# Nanobody binding to teichoic acid biosynthesis protein B

## The starting design and how it sits

The starting design is a 115-residue nanobody directed at teichoic acid biosynthesis protein B from Prevotellaceae. Every structure and effect on binding described here is computed, and none is measured.

Target sequence: MKKIGYIVLVLLLGSVTNVSAQSQDKKKEPFDKKVSKFLKKTKKELEQAGHELGDAIGFNDRIDGKSDLLKVNGSYYMPLYSKDLYKGEDALTFRKTCTQQFRKKYPKVSIQSVAIPQKEWVLETVEKDGELVGYQRTLHCFIIARDGDEGYVNAKFTYQQYKNVGQEFQNVKGWWPKWERTDFMTNSVYEQLLNL

Starting nanobody: EVQLVESGGGLVQTGDSLRLSCAASGSTYPPKVMAWFRQAPGKQRELVARVRTPEDIKYADFAKVRFTISRDTAKQTVYLQMSSLRPEDTAVYYCAVFIERELYWGQGTQVTVSS

Computed backbone of the complex, before any changes:
């Protein structure tokens, strides 16, 4: 099965997050139709908005741990996502859970930032044979920490939810969160990445 | 193939000024970020300044007053105007440019400031 990924603008992501806690039977058709209409209309606008945001933070790509990787000194590194933008009621819980897992593994490093560098969940449609069958959404949390005078650590955690059309979002097993990737950087690499 | 050509280094005296330049070529995409780093003997390479747009410039603390970074987008060239040079500014100065998702380095140009 092949899914089609889109970058979804903040307005729709805000609507999706607000709906997830409510009884959904009567509202599901308007929501699904609203998202479909938004995705049709906004592909070009999303590319332009993503370009402007990328220029502001130095990158034009999605936060997916693949297309946003930066090549420095022959190796690939994640951008230093240190700006915490997510203001949902669950924001503190998401950051604390990641921090607790991180500190279990690295109890002696000095955490510099814990950030969800996106204002809203990133929503993607899931289609089969051209028909909308469901929705997937993700939030990424990044922990940047200093390891004494040796260097820095950049850890990526991802929260993922899925729903079928007409249903409520549910946590995806193993993605609440998933500790997807950890980069280790020398001080020199860290400084180079910091100034991109 | 991306190529960076640095120039403008040399031996000068305390109080002198120098202008470094670095021209980027060999890419169909313009640089997103252009920067100068420096490395003195026995020290780690450190940022001097970087520029994304004329409104988005960052300087190291030691450079804020005495150095000015600028770029010429048409020539894909970055400049570093260094004034009131001091012996502690002695280093190899490296041009760095970020194109697409890759950071490229020049070969470096030596700046030596004598008493």
């Amino acid at each position: 099965m092949k899914k089609i990924g889109y970058i979804v603008l903040v307005l729709l992501l805000g609507s999706v997050t607000n709906v997830s806690a409510q009884s959904q039977d009567k509202k599901k058709e308007p929501f699904d139709k609203k998202v479909s209409k938004f995705l049709k209309k906004t592909k070009k606008e999303l590319e332009q908005a993503g370009h402007e945001l990328g220029d502001a933070i130095g990158f034009n790509d999605r936060i997916d741990g693949k297309s946003d990787l930066l090549k420095v000194n022959g190796s690939y590194y994640m951008p230093l996502y240190s700006k915490d933008l997510y203001k949902g009621e669950d924001a503190l819980t998401f950051r604390k859970t990641c921090t607790q897992q991180f500190r279990k593994k690295y109890p002696k490093v000095s955490i510099q930032s814990v950030a969800i560098p996106q204002k809203e969940w990133v929503l993607e449609t899931v289609e089969k044979d051209g028909e909308l069958v469901g929705y997937q959404r993700t939030l990424h949390c990044f922990i940047i920490a200093r390891d004494g005078d040796e260097g820095y650590v950049n850890a990526k955690f991802t929260y993922q939810q899925y729903k079928n059309v007409g249903q409520e979002f549910q946590n995806v097993k193993g993605w609440w969160p998933k500790w997807e990737r950890t980069d280790f950087m020398t001080n020199s690499v860290y400084e180079q990445l910091l100034n991109l | 193939e991306v190529q960076l050509v640095e120039s403008g280094g040399g031996l000068v005296q305390t109080g002198d000024s120098l202008r470094l330049s670095c021209a980027a070529s060999g890419s169909t995409y313009p640089p997103k970020v252009m920067a100068w780093f420096r490395q003195a003997p026995g020290k780690q390479r450190e940022l001097v300044a970087r520029v994304r747009t004329p409104e988005d410039i960052k300087y190291a603390d030691f450079a804020k007053v005495r150095f000015t970074i600028s770029r010429d987008t048409a020539k894909q060239t970055v400049y570093l105007q260094m004034s009131s040079l001091r012996p502690e500014d002695t280093a190899v100065y490296y041009c760095a440019v970020f194109i697409e998702r890759e950071l490229y380095w020049g070969q470096g140009t030596q700046v030596t400031v004598s008493s």

Numbering is sequential along each chain, with no antibody scheme applied. The binder's CDR3 lies along the target strand L70–V72, pairing backbone to backbone with target K71. CDR1, CDR2 and nearby framework residues meet the end of the target chain, from E191 to the last residue, L196.

Substitutions are always in the binder. Each variant is built on, and compared with, the template, meaning the best design so far.

## CDR3 along the target strand

E102→G removes a glutamate that lies against target K71 and forms a salt bridge with it. In a word, the prediction is worse. The variant has no reliable pose, so its contacts cannot be read. Glycine probably costs both the charge pairing and some backbone stiffness.

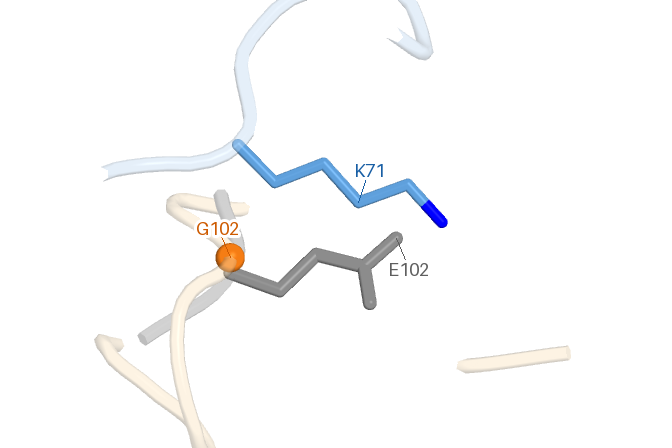
E102→G beside target K71, with the old side chain in gray, the new one in orange and target residues in blue. The close-ups each come from a single predicted structure, whose polar contacts are dashed; the description keeps to bonds found in a majority of the models.

R101→T replaces an arginine that rests on target S67, hydrogen-bonds to its backbone and pairs main chains with target K71. Against the target, this variant shows a predicted loss in affinity. Its placement is uncertain, but threonine is plausibly too short to reach the S67 loop.

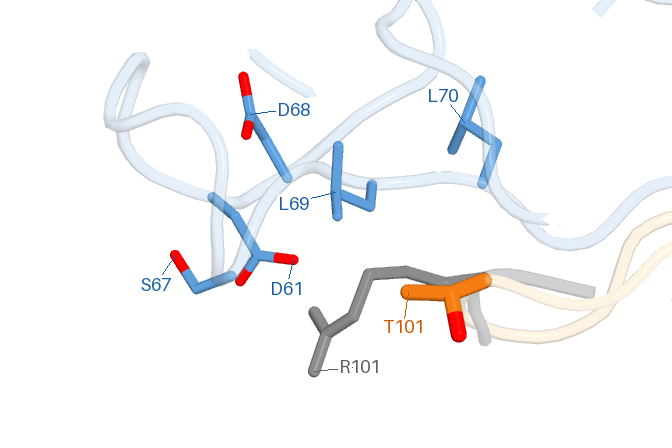
R101→T overlaid on the template's pose, with target D61 and S67–L70.

K58→R/R101→H/E102→Y changes both of those CDR3 residues and the CDR2 lysine that hydrogen-bonds to target N195. Modelled binding is reduced, tentatively. No dependable pose emerges. Losing the arginine's reach and the glutamate's charge would fit the single substitutions, though the blame cannot be divided.

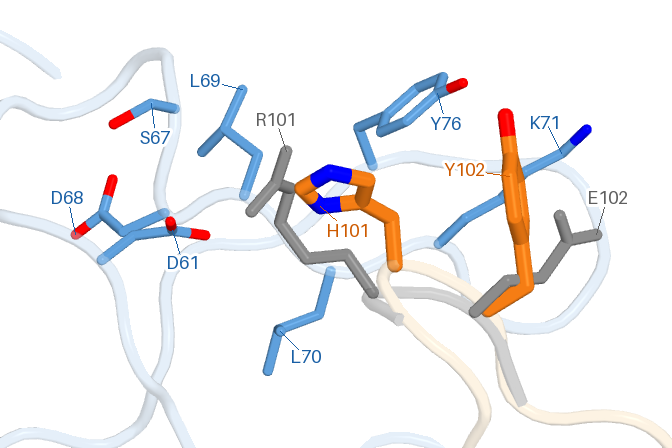
R101→H/E102→Y overlaid on the template's pose, with target D61, S67–K71 and Y76.

## Around the target's chain end

V33→Q replaces a CDR1 valine that sits against target L196. It is expected to lower affinity for the target. The binder's position is unresolved, and a long, flexible amide may be a poor fit so close to the leucine.

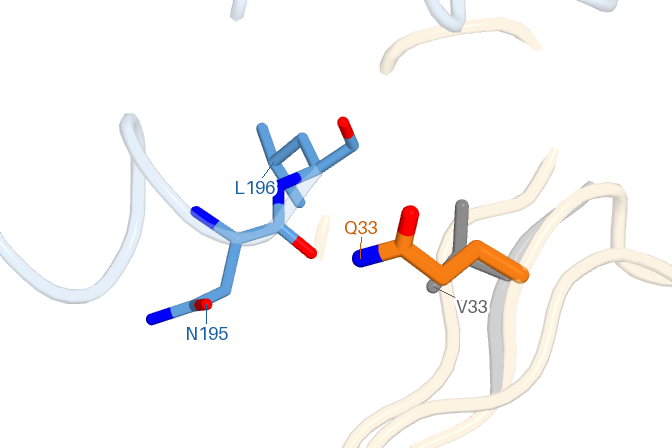
V33→Q overlaid on the template's pose, with target N195 and L196.

K32→L/K58→R/F98→M alters a lysine that grazes target N60, the lysine bonded to target N195, and a phenylalanine that touches target L70 and L196. Compared with the template, it produces looser predicted binding. There is no trustworthy pose to explain why. K58→R has now appeared in two losing variants, but never alone.

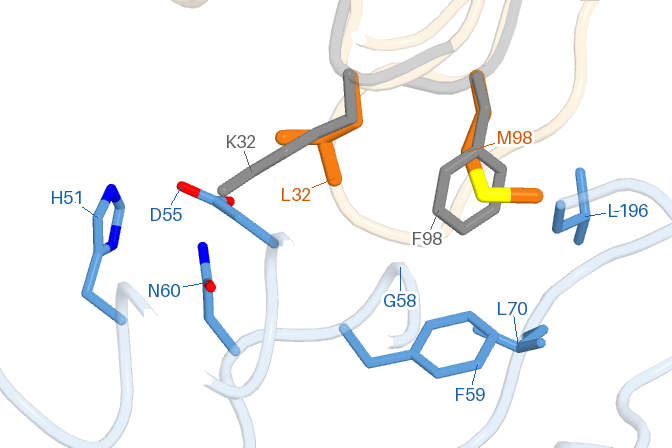
K32→L/F98→M overlaid on the template's pose, with target residues including N60, L70 and L196.

R50→K/R52→K/F98→L changes the same phenylalanine and two CDR2 arginines: R50 brushes target N195, and R52 hydrogen-bonds to the backbone of target L196. The one-word forecast is worse. The complex does not settle into a clear arrangement. Lysine keeps the charge with fewer hydrogen-bond donors, and leucine offers less surface than phenylalanine, so any of the three could contribute.

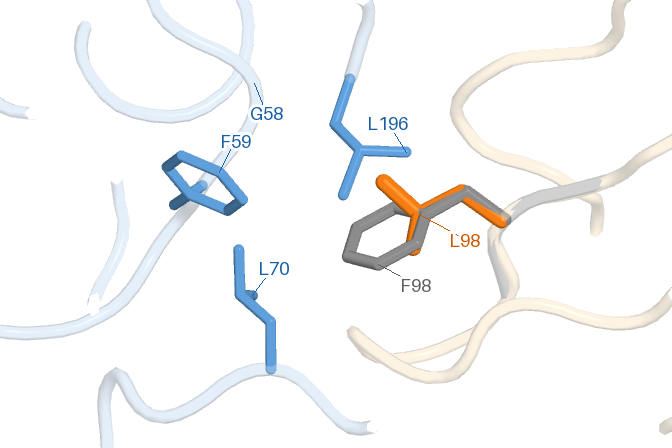
F98→L overlaid on the template's pose, with target G58, F59, L70 and L196.

V33→Y/R50→E/K58→L changes the valine against target L196 and two basic residues near target N195. The computed result is a loss in affinity, without a credible pose. Tyrosine may crowd L196, glutamate may be repelled by the carboxylate ending the modelled target chain, and leucine cannot make the lysine's hydrogen bond.

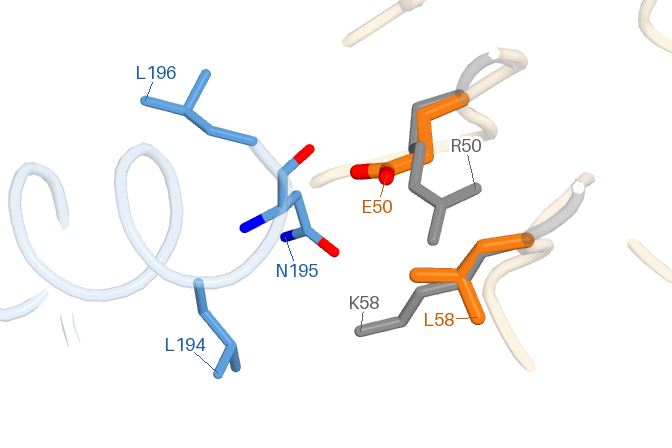
R50→E/K58→L overlaid on the template's pose, with target L194, N195 and L196.

## Between the strand and the chain end

L103→Q replaces a leucine that contacts target V72 and Q192 while its backbone pairs with target K71. Predicted binding is provisionally weaker, and the new contacts are undetermined. Glutamine could make the same backbone bond, so the likely cost is a polar group where a nonpolar one fits.

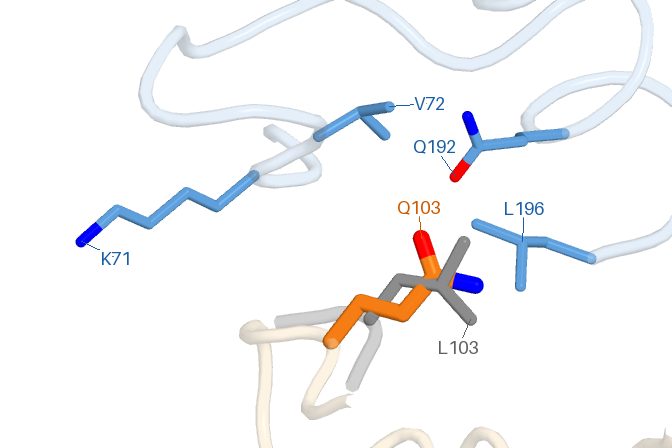
L103→Q with target K71, V72, Q192 and L196.

T28→S/V33→I/T53→S combines a change at the valine touching target L196 with changes at two threonines that make no lasting target contact. The set is expected to lower affinity. No firm pose is available. Isoleucine's extra carbon may be too much at position 33, although the serines could also affect loop shape.

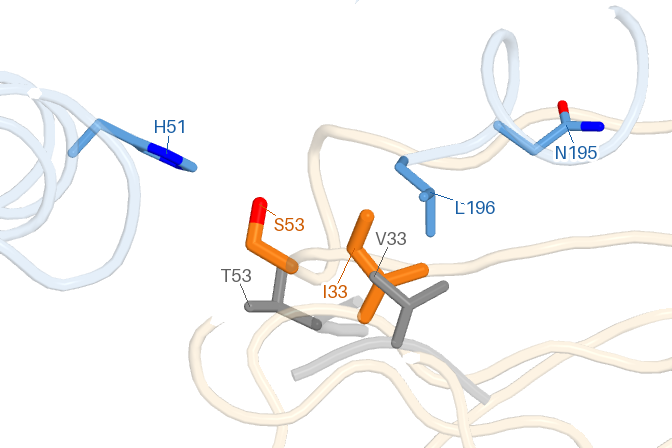
V33→I/T53→S with target H51, N195 and L196.

V33→T puts a hydroxyl in place of one methyl of the valine against target L196. It produces much tighter predicted binding than the template and is carried forward as the new one. T33 still rests on L196. Elsewhere, binder L103 now reaches L196, and binder W105 hydrogen-bonds to target N73.

Threonine keeps valine's size and branching, whereas the glutamine, tyrosine and isoleucine tried here are all larger. Its hydroxyl may suit the polar chain end, but its own contacts do not explain so large a gain.

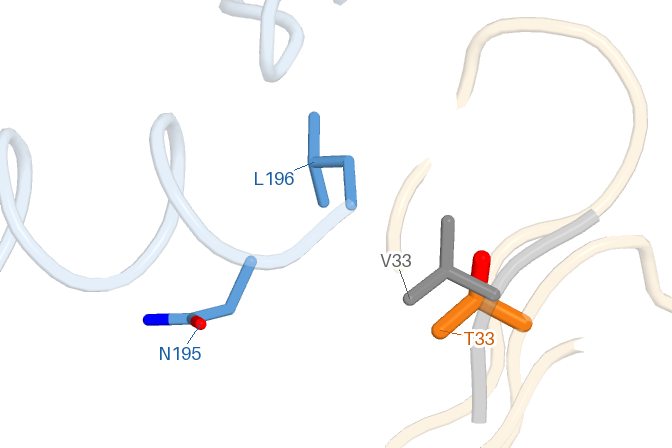
V33→T with target N195 and L196.

## CDR2 and CDR3 around target L196

R52→Y/F98→L/R101→S replaces the arginine bonded to the target L196 backbone, the phenylalanine against target L70 and L196, and the arginine spanning target S67, L70 and K71. In short, the prediction is far worse, with no convincing pose. Shortening R101 is a reasonable suspect given R101→T, but it is not isolated here.

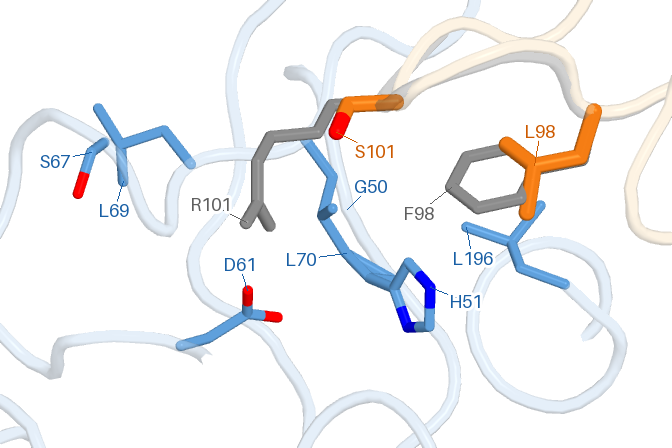
F98→L/R101→S overlaid on the template's pose, with target residues including S67, L70 and L196.

R50→N/F98→L/L103→V shrinks three residues. R50 only skims target N195, F98 touches target L70 and L196, and L103 touches target V72, Q192 and L196 while pairing with the K71 backbone. This variant shows a predicted gain in affinity and becomes the template.

N50 hydrogen-bonds to the backbone of target N195. L98 and V103 keep their contact with L196 and give up their other side-chain contacts, while V103 retains the backbone pairing. Binder T33 gains a hydrogen bond to the L196 backbone, binder A96 meets L196, and binder R101 meets target D68. In exchange, binder F37 leaves target Q192, and binder L47 and R52 lose their hydrogen bonds to target E191 and L196, respectively.

The smaller side chains may let L196 settle more snugly into the binder. The credit belongs to the set, especially as F98→L also appears in two losing variants.

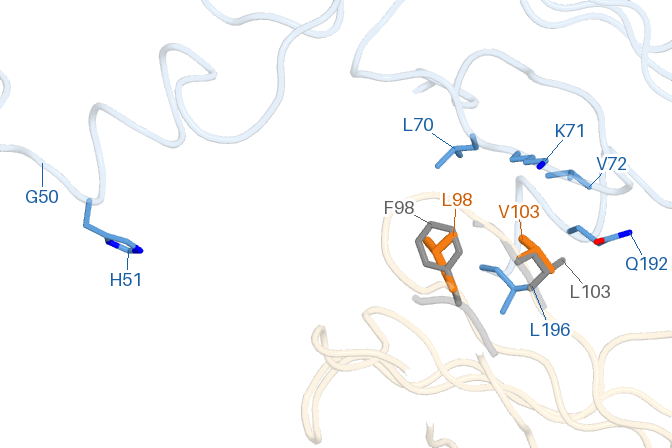
F98→L/L103→V with target residues including L70, K71, V72, Q192 and L196.

R52→K changes an arginine that now only grazes target L194, N195 and L196. Modelled binding is tentatively unchanged, and the template stays. The lysine makes only glancing contact with L196. With the hydrogen bond already gone, this position probably contributes little.

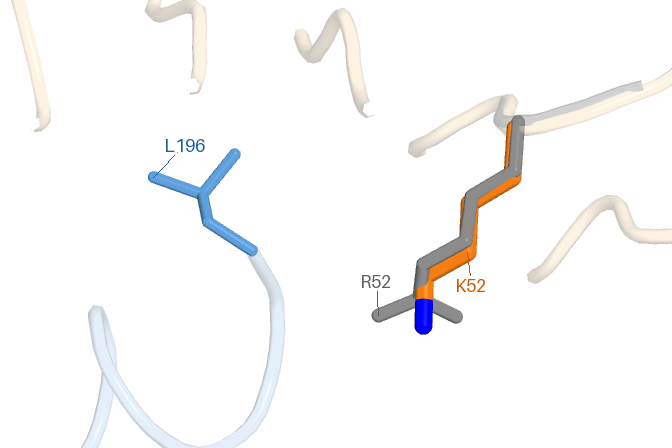
R52→K beside target L196, with the template overlaid on the variant's pose.

A35→L/A96→I/V103→T changes three neighbors of target L196: A35 is at the edge of contact, while A96 and V103 lie against it, the latter also pairing with target K71. The set is expected to lower affinity sharply, and no clear pose results. The larger residues may fill the space L196 needs. Threonine also adds polarity at position 103, as the unfavorable L103→Q does.

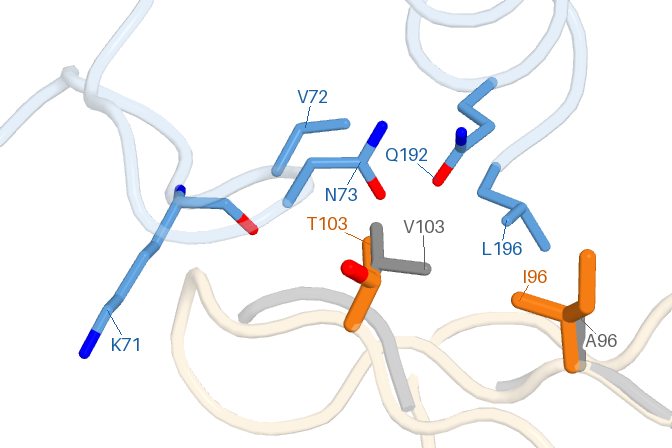
A96→I/V103→T overlaid on the template's pose, with target K71–N73, Q192 and L196.

L98→A/R101→K/E102→I alters the leucine against target L196, the glutamate paired with target K71, and R101. In this template, R101 forms a salt bridge with target D61, touches S67, D68 and L70, and hydrogen-bonds to the S67 and K71 backbones. The variant produces far looser predicted binding and cannot be placed reliably. Alanine may leave a gap, lysine may not reproduce arginine's network, and isoleucine cannot form a salt bridge.

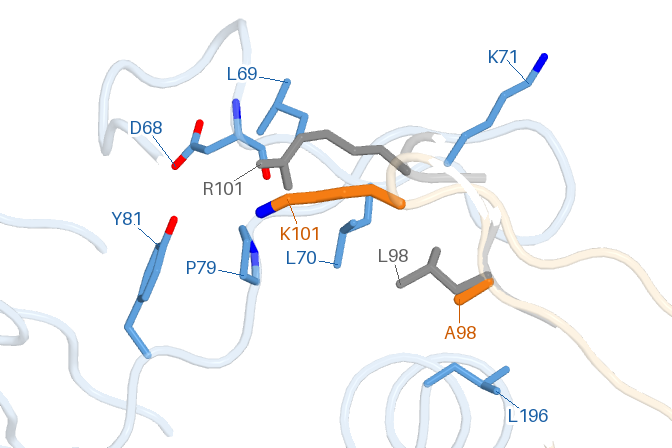
L98→A/R101→K overlaid on the template's pose, with target residues including D68–K71 and L196.

## What the target wants

The best design carries V33→T/R50→N/F98→L/L103→V. It is predicted to bind far better than the start, with moderate confidence in the modelled interface.

Final nanobody: EVQLVESGGGLVQTGDSLRLSCAASGSTYPPKTMAWFRQAPGKQRELVANVRTPEDIKYADFAKVRFTISRDTAKQTVYLQMSSLRPEDTAVYYCAVLIEREVYWGQGTQVTVSS

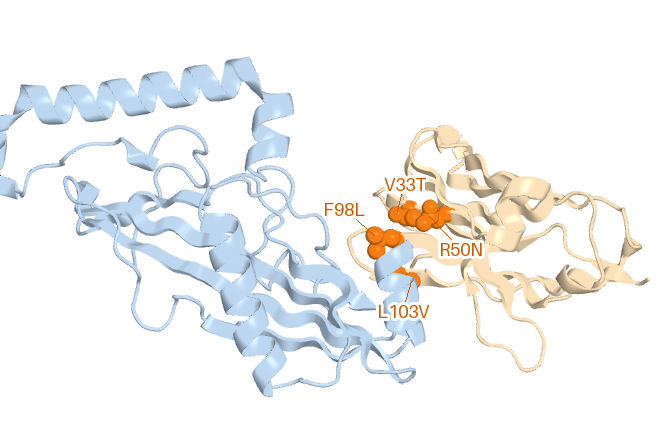
The final complex, with the target in pale blue, the binder in pale orange and side chains that differ from the start as orange spheres.

The predictions favor a close-fitting pocket for target L196, formed by binder T33, F37, A96, L98 and V103. Threonine at 33 has the clearest support, since it gives a large gain alone. Small residues at 35 and 96 and moderate nonpolar ones at 98 and 103 are also favored, though mostly on evidence from combined substitutions.

At the rim, binder N50 and K58 supply hydrogen bonds to target N195, L47 lies against it, and W105 meets target Q192. Position 52 accepts arginine or lysine in the final setting. Along the target strand, the models favor backbone pairing from binder positions 101 and 103, an arginine at 101 to reach the D61–D68 loop, and a glutamate at 102 opposite target K71.

The predictions argue against larger residues at 33, extra bulk at 35 and 96, polar side chains at 103, shortening R101 and removing the acid at 102.